Side-chain changes in an antibody Fv against a HicA family toxin

The site on this bacterial HicA family toxin, from a type II toxin-antitoxin system, posed a problem of mixed chemistry. Nonpolar proline, leucine and valine side chains and a tyrosine shared the surface with arginines and acidic residues, so a binder had to cover hydrophobic patches while accommodating charges of both signs.

Target sequence: MPPRLPRDISGEDFVRLLRPYGFRLVRQHGSHIRLTAVIDGVERHVTVPRHSGLRVGTLSSIVQQVAGYLGVERDALIDELIG

Starting Fv: VH: QVQLVQSGAEVKKPGSSVKVSCKASGYTFSYAAVHWVRQAPGQGLEWIGYILALTGHTEYNQKFKDKATITADESTNTAYMELSSLRSEDTAVYYCARIKGDSGYWGQGTLVTVSS VL: DIQMTQSPSTLSASVGDRVTITCSASSSVNMLHWYQQKPGKAPKLLIYTVDKLQSGVPARFSGSGSGTEFTLTISSLQPDDFATYYCHQGDATPYTFGQGTKVEVK

The predicted pose of the binder on its target:
Amino acid sequence: MPPRLPRDISGEDFVRLLRPYGFRLVRQHGSHIRLTAVIDGVERHVTVPRHSGLRVGTLSSIVQQVAGYLGVERDALIDELIG
Amino acid sequence: QVQLVQSGAEVKKPGSSVKVSCKASGYTFSYAAVHWVRQAPGQGLEWIGYILALTGHTEYNQKFKDKATITADESTNTAYMELSSLRSEDTAVYYCARIKGDSGYWGQGTLVTVSS
Amino acid sequence: DIQMTQSPSTLSASVGDRVTITCSASSSVNMLHWYQQKPGKAPKLLIYTVDKLQSGVPARFSGSGSGTEFTLTISSLQPDDFATYYCHQGDATPYTFGQGTKVEVK
Repeated sequence: MPPRLPRDISGEDFVRLLRPYGFRLVRQHGSHIRLTAVIDGVERHVTVPRHSGLRVGTLSSIVQQVAGYLGVERDALIDELIG
Repeated sequence: QVQLVQSGAEVKKPGSSVKVSCKASGYTFSYAAVHWVRQAPGQGLEWIGYILALTGHTEYNQKFKDKATITADESTNTAYMELSSLRSEDTAVYYCARIKGDSGYWGQGTLVTVSS
Repeated sequence: DIQMTQSPSTLSASVGDRVTITCSASSSVNMLHWYQQKPGKAPKLLIYTVDKLQSGVPARFSGSGSGTEFTLTISSLQPDDFATYYCHQGDATPYTFGQGTKVEVK
């Protein structure tokens, strides 16, 4: 059974969950946070909405992007991040 | 069930090094960070750093950046912490931990004693 | 670095007492956790993210607070609850612990 995405995680809290994967804040553009990580020697970027209560679709899209960079399955990453 | 089993106690002389192991089971080792925390005798807890085995990414408390080296071996589901140039002040119990969300699993601790 | 300060450092109590322990952070935190530790044992997670009870932890334990001020409460102290308690922030590295509060027999 696939893990469920949380309904109430803020962008700022989600950014903290990404820290072990090497993502660091590059800058904030008003309502968005830009993160960068070096994965397999390649610089990768993720943009996270800053506000409270990320929509499930937005969170799902971001997790899919990060999972793609890491070469892992989306549901496995959700399980570890949220679990 | 999640389990972290650490290597046994060590007695070391000043100036030497020690490598503590932390073998994980019951979860996907590579996808979760393993943290290291120390506790000197009669003292509180200090975070040392972590590693994510999937990418090899580490982050250290600056206090320990020249003391501790954290590594991991995905093939054996084992994290390691090496302490270099040991001094008596490094005498402590060293814990590994998997800390996330609604779960916090700790190894049993490894006492490292540095004495002449 | 975010400093975590607990109060009191030591607390003498009897079985059945309501016990409160406070934790003050030097800046606002959201990922605030409480651990219990007994001599010779690893810390055990009690409360995560301010007020969420870890599975298997008795309902007499609760957490509250926001911003920089947080409280762990034991509604009716039991013999098993004599231990040292630590707050811990997971918001920013270096992750830091409070200095601990020892709850001991009166």

Structures and binding outcomes alike were computed from predicted models of the interface, and none was measured. Residues labelled heavy or light belong to the binder, and numbering is sequential along each chain. Each step was made on the best design so far, called the reference, and compared with it.

1. Heavy p.Leu54Trp + p.Glu59Tyr ranked far lower than the starting design. In CDR-H2, heavy Leu54 had rested against target Leu70 and Val72, while heavy Glu59 had formed salt bridges with target Arg19 and Arg24. The variant could not be placed reliably on the toxin. A bulky indole may have crowded the nonpolar patch, and tyrosine offered no charge to the arginines, but the two effects could not be separated.

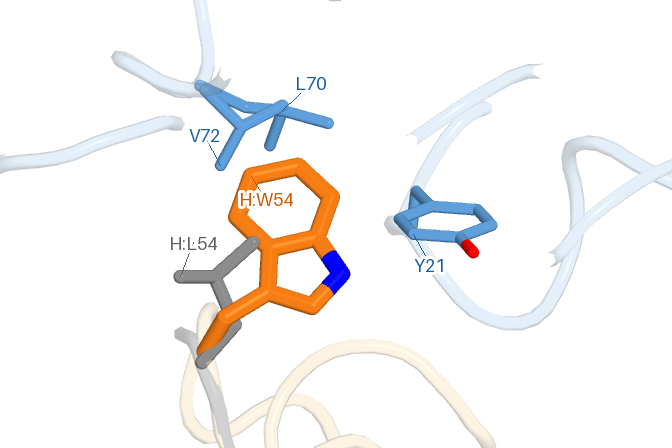
Heavy p.Leu54Trp is overlaid on the reference pose near target Tyr21, Leu70 and Val72, with the old side chain gray, the new one orange and target residues blue. Throughout, dashed lines are the polar contacts of just the one model drawn; the text goes by what most predictions agree on, which may be fewer bonds.

2. Heavy p.Ala33Val + p.Leu52Ile greatly reduced predicted binding. Heavy Ala33 in CDR-H1 had touched target Pro20, and heavy Leu52 in CDR-H2 had lain against the adjacent Tyr21. No dependable complex emerged for the variant. Both replacements remained nonpolar but branched at the beta carbon, putting bulk near the backbone where there may have been little room.

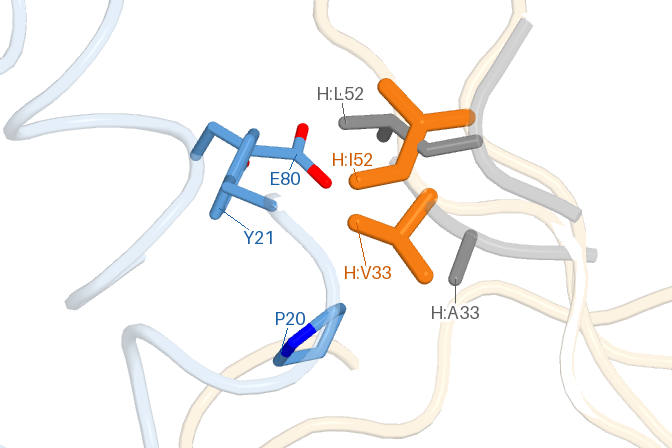
Heavy p.Ala33Val + p.Leu52Ile are shown with target Pro20, Tyr21 and Glu80.

3. With light p.Tyr95Ile, predicted affinity fell sharply. This CDR-L3 tyrosine had only grazed target Arg19, yet its replacement left the binding geometry uncertain. Direct contacts did not explain so large a loss. The ring may have supported neighbouring loops or the junction of the heavy and light domains.

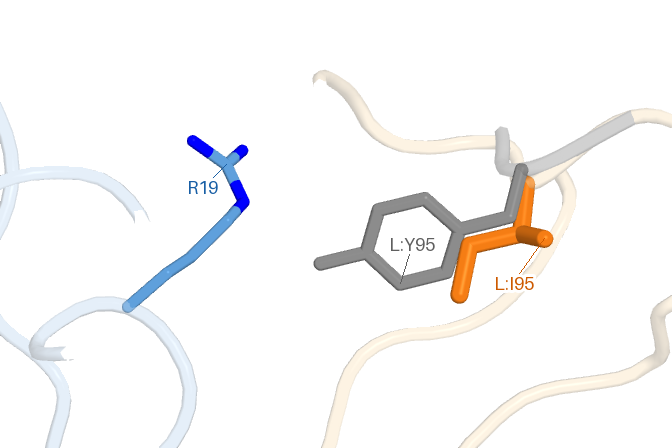
Light p.Tyr95Ile is overlaid on the reference pose beside target Arg19.

4. Heavy p.Tyr50Arg + p.Leu54Phe gave a much poorer predicted binder. Heavy Tyr50 in CDR-H2 had lain against target Pro20 and hydrogen bonded to the backbone of Arg19, while heavy Leu54 had met target Leu70 and Val72. The new contacts could not be assigned with confidence. Arginine may have been repelled by the nearby target arginines, and phenylalanine may have fitted poorly, although neither aromatic replacement of Leu54 had been tested alone.

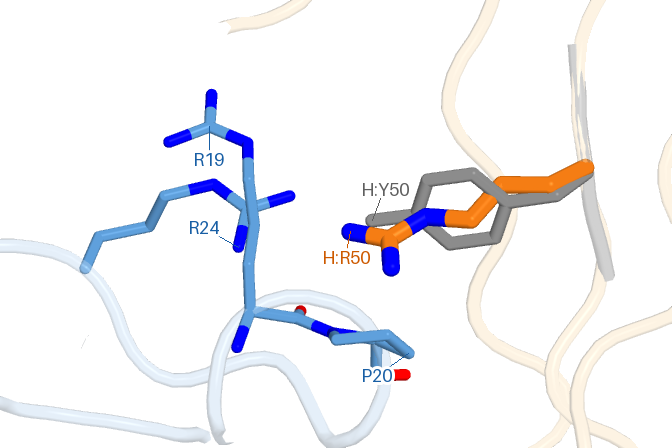
Heavy p.Tyr50Arg is overlaid on the reference pose with target Arg19, Pro20 and Arg24.

5. Heavy p.Lys100Trp was predicted to weaken binding severely. The CDR-H3 lysine had formed a salt bridge with target Glu80, lain along that residue and donated hydrogen bonds to the backbone of Asp79 and Glu80. With tryptophan, no convincing arrangement was found. A flexible chain ending in a positive charge probably suited this acidic helix end in a way that a rigid, neutral ring could not.

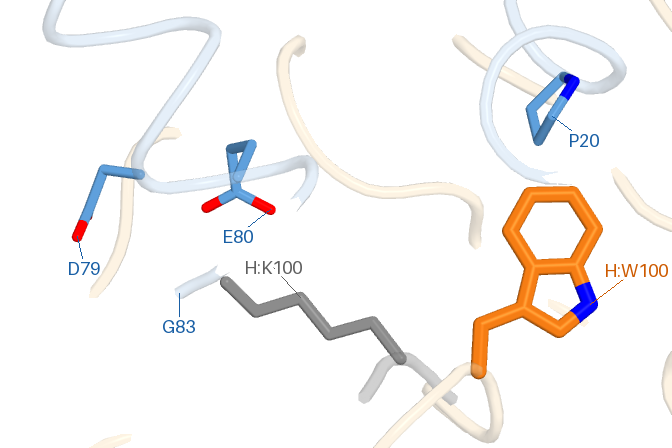
Heavy p.Lys100Trp is overlaid on the reference pose with target Pro20, Asp79, Glu80 and Gly83.

6. Heavy p.Ala32Pro + light p.Thr93His ranked far below the reference. Heavy Ala32 had made only marginal contact with target Glu80, whereas light Thr93 had both touched and hydrogen bonded to target Arg19. The variant had no trustworthy placement. Proline could have distorted CDR-H1, or histidine could have been too large beside the arginine; either might account for the loss.

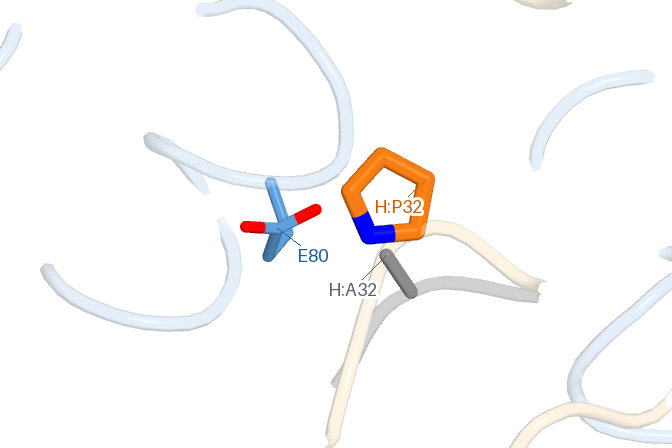
Heavy p.Ala32Pro is overlaid on the reference pose near target Glu80.

7. Heavy p.Leu52Ile, now on its own, again reduced predicted binding greatly. The leucine's contact with target Tyr21 gave way to an unresolved complex. Because leucine and isoleucine are isomers of similar hydrophobicity, the result pointed to a requirement for shape. This change was sufficient for a loss like that in step 2, leaving the effect of valine at heavy position 33 unknown.

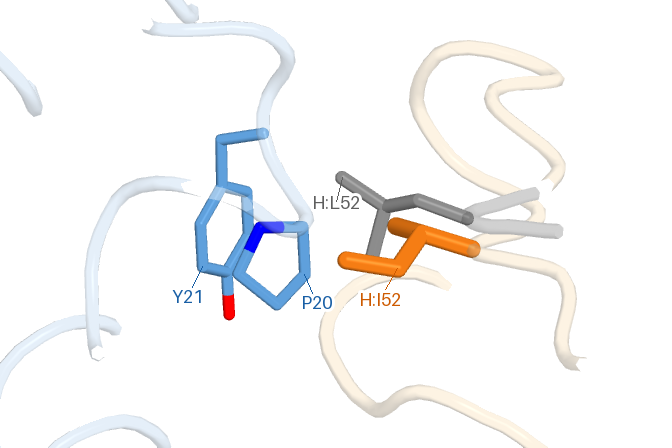
Heavy p.Leu52Ile is shown beside target Pro20 and Tyr21.

8. After heavy p.Glu59Leu, predicted affinity fell steeply. Leucine removed the carboxylate that had paired with target Arg19 and Arg24, and the Fv no longer settled into a credible position. Together with the tyrosine in step 1, this suggested that the position needed its negative charge, for which neutral bulk was no substitute.

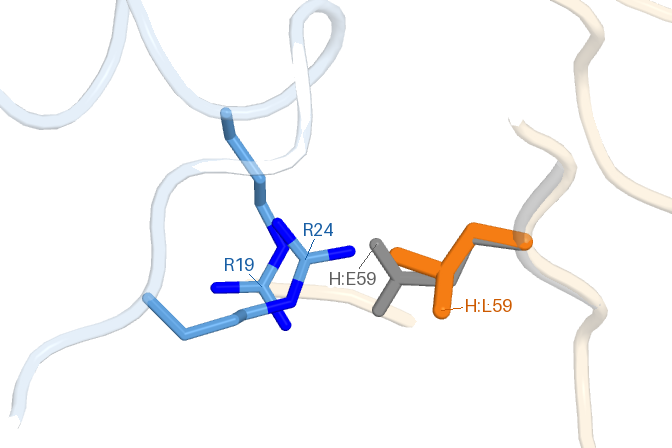
Heavy p.Glu59Leu is overlaid on the reference pose with target Arg19 and Arg24.

9. Heavy p.Thr55Ile + p.His57Leu improved predicted binding, and both changes were carried forward in the new reference. Heavy Thr55 had scarcely reached target Leu70, whereas isoleucine settled against target Tyr21. Heavy His57 had contacted target Pro20 and Gly22 and hydrogen bonded to Arg24; leucine kept only the proline contact. More nonpolar cover from CDR-H2 over Pro20 and Tyr21 apparently outweighed the lost hydrogen bond, though neither change could be credited alone.

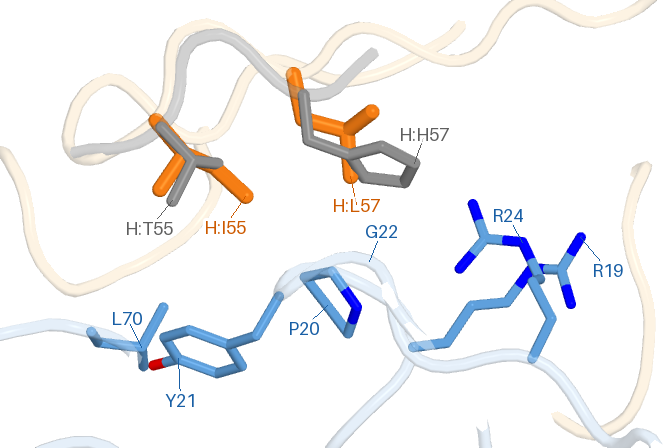
Heavy p.Thr55Ile + p.His57Leu are shown with target Arg19, Pro20, Tyr21, Gly22, Arg24 and Leu70.

10. Heavy p.Tyr50Phe + light p.Tyr95Pro ranked far lower than the new reference. Phenylalanine preserved the ring contact with target Pro20, while proline lost the faint contact with target Arg19. Elsewhere, heavy Ala33 parted from target Pro20, and light Asp91 lost its close packing against target Arg16. Given step 3, disturbance of CDR-L3 was a plausible cause, but a cost from removing the heavy Tyr50 hydroxyl could not be excluded.

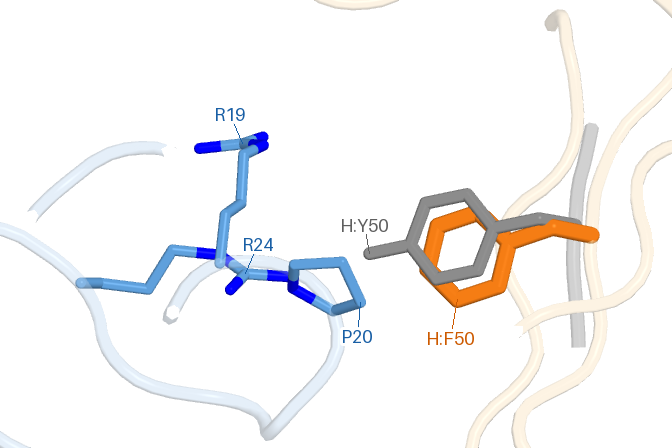
Heavy p.Tyr50Phe is shown with target Arg19, Pro20 and Arg24.

11. Heavy p.Tyr50Gly produced a far poorer predicted binder. Where the tyrosine ring had covered target Pro20, glycine made no lasting contact, and the Fv adopted a different orientation on the toxin. Aromatic rings pair well with proline, and this one probably helped to seat the binder. Glycine may also have loosened the local backbone.

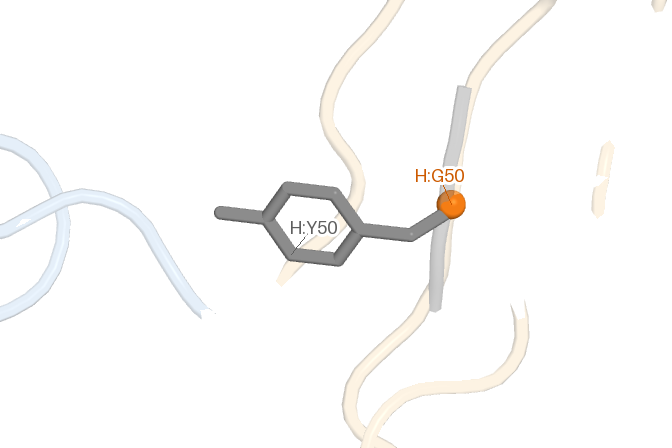
Heavy p.Tyr50Gly is shown with the old binder overlaid on the new pose and no target residue near enough to draw.

12. Heavy p.Tyr31Phe left predicted binding essentially unchanged, and the reference kept its tyrosine. Phenylalanine retained the backbone hydrogen bond to target Tyr21 and the contacts with Val72 and Ala76, losing only the contact with Glu80. The hydroxyl therefore seemed dispensable at this CDR-H1 position, with the ring and main chain doing most of the work.

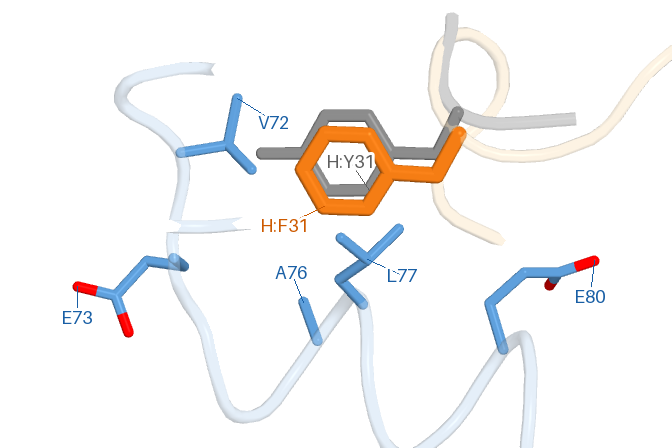
Heavy p.Tyr31Phe is shown with target Val72, Glu73, Ala76, Leu77 and Glu80.

13. With light p.Gly90Tyr, predicted affinity rose, and the variant became the reference. The CDR-L3 glycine had just brushed target Arg16; tyrosine also reached Leu17 and Pro20, but all these contacts remained faint. In CDR-H1, heavy Tyr27 gained a contact with target Glu80. The new ring's own contacts hardly explained the improvement, and it may have acted by filling space and subtly adjusting how the Fv sat.

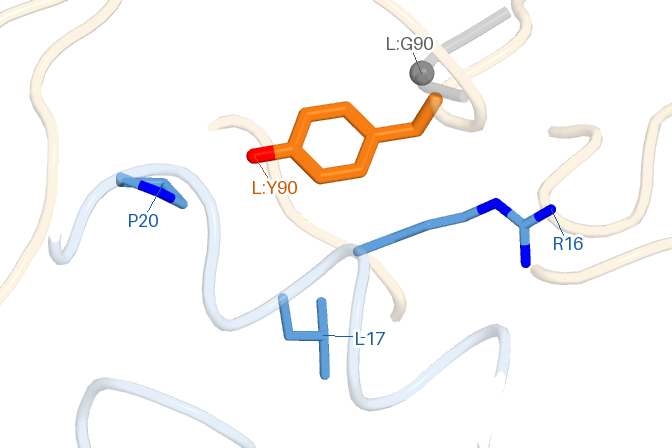
Light p.Gly90Tyr is shown with target Arg16, Leu17 and Pro20.

14. Light p.Thr93Asp was predicted to weaken binding greatly. Threonine had rested against target Arg19, and aspartate formed a salt bridge with it. However, heavy Glu59 lost its own bridge to that arginine, and heavy Ala33 and Leu57 both lost contact with target Pro20. The new carboxylate may have competed for an arginine that already had a partner, gaining an ion pair at the expense of the surrounding interface.

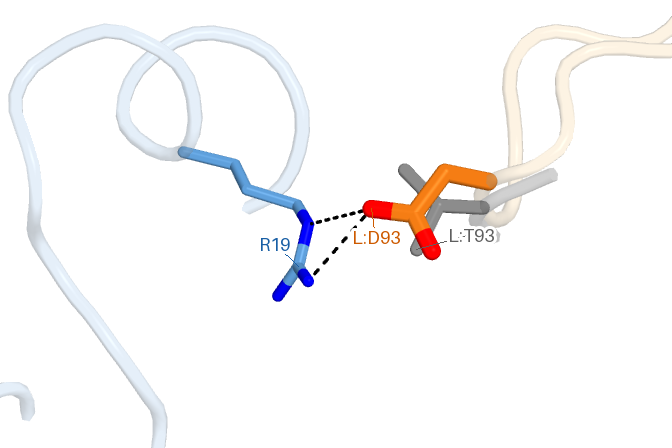
Light p.Thr93Asp is shown beside target Arg19.

15. Heavy p.Tyr27Phe + p.Tyr50Arg ranked much lower than the reference. Heavy Tyr27 had leaned on target Glu80 and heavy Tyr50 on target Pro20, but the variant's placement was too uncertain to define new contacts. As in step 4, exchanging a ring for a positive charge near target arginines was a likely liability, although that change was never isolated.

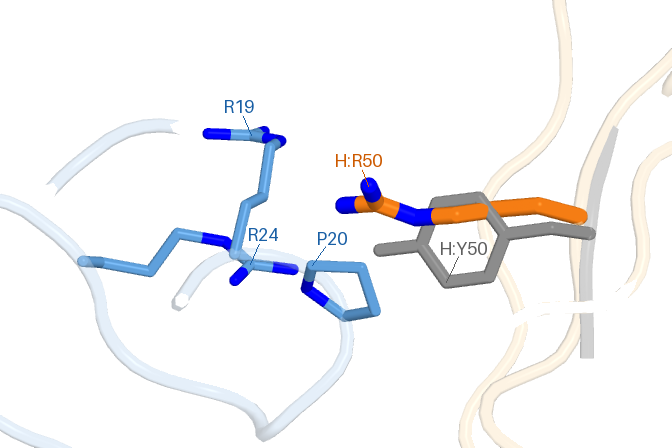
Heavy p.Tyr50Arg is overlaid on the reference pose near target Arg19, Pro20 and Arg24.

The best design overall was the reference from step 13, carrying heavy p.Thr55Ile + heavy p.His57Leu + light p.Gly90Tyr. It ranked far higher than the starting design, and its interface was predicted with confidence.

Final Fv: VH: QVQLVQSGAEVKKPGSSVKVSCKASGYTFSYAAVHWVRQAPGQGLEWIGYILALIGLTEYNQKFKDKATITADESTNTAYMELSSLRSEDTAVYYCARIKGDSGYWGQGTLVTVSS VL: DIQMTQSPSTLSASVGDRVTITCSASSSVNMLHWYQQKPGKAPKLLIYTVDKLQSGVPARFSGSGSGTEFTLTISSLQPDDFATYYCHQYDATPYTFGQGTKVEVK

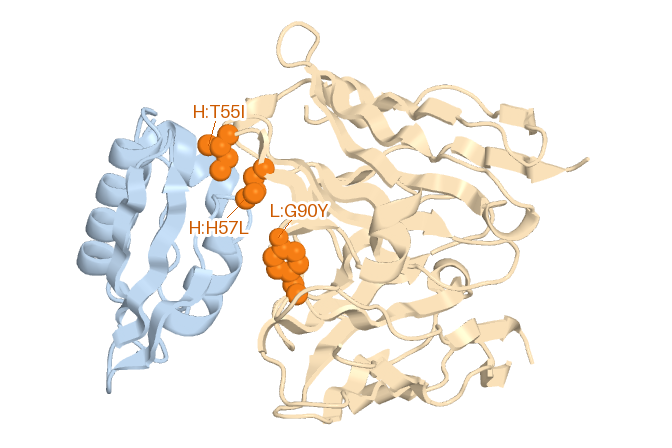
The whole final complex is shown with the target pale blue, the binder pale orange and the side chains that differ from the start as orange spheres.

The predictions favored a closely fitted, largely nonpolar cover over target Pro20 and Tyr21, supplied by heavy Ala33, Tyr50, Leu52, Ile55 and Leu57. Single changes supported keeping the ring at heavy position 50 and the leucine shape at 52, while aliphatic residues at 55 and 57 helped as a pair. Alongside them, heavy Leu54 met target Leu70 and Val72, and either tyrosine or phenylalanine served at heavy position 31. In the light chain, tyrosines at positions 90 and 95 were preferred despite little direct contact.

Around this centre, the favored designs matched the target's charges. Heavy Glu59 paired with target Arg19 and Arg24, and heavy Lys100 faced target Glu80, hydrogen bonding to its backbone in the final model. That model also had salt bridges from heavy Arg98, light Asp91 and light Lys52 to target Glu80, Arg16 and Asp8, respectively, though those binder positions were never varied.

The predictions argued against beta branching at heavy position 52, removing the side chain at heavy 50, replacing heavy Glu59 or Lys100 with hydrophobic residues, giving up the ring at light 95, and adding a second acid beside target Arg19 at light 93. Arginine at heavy 50 and aromatic residues at heavy 54 also fared poorly, but were seen only in combination with other changes.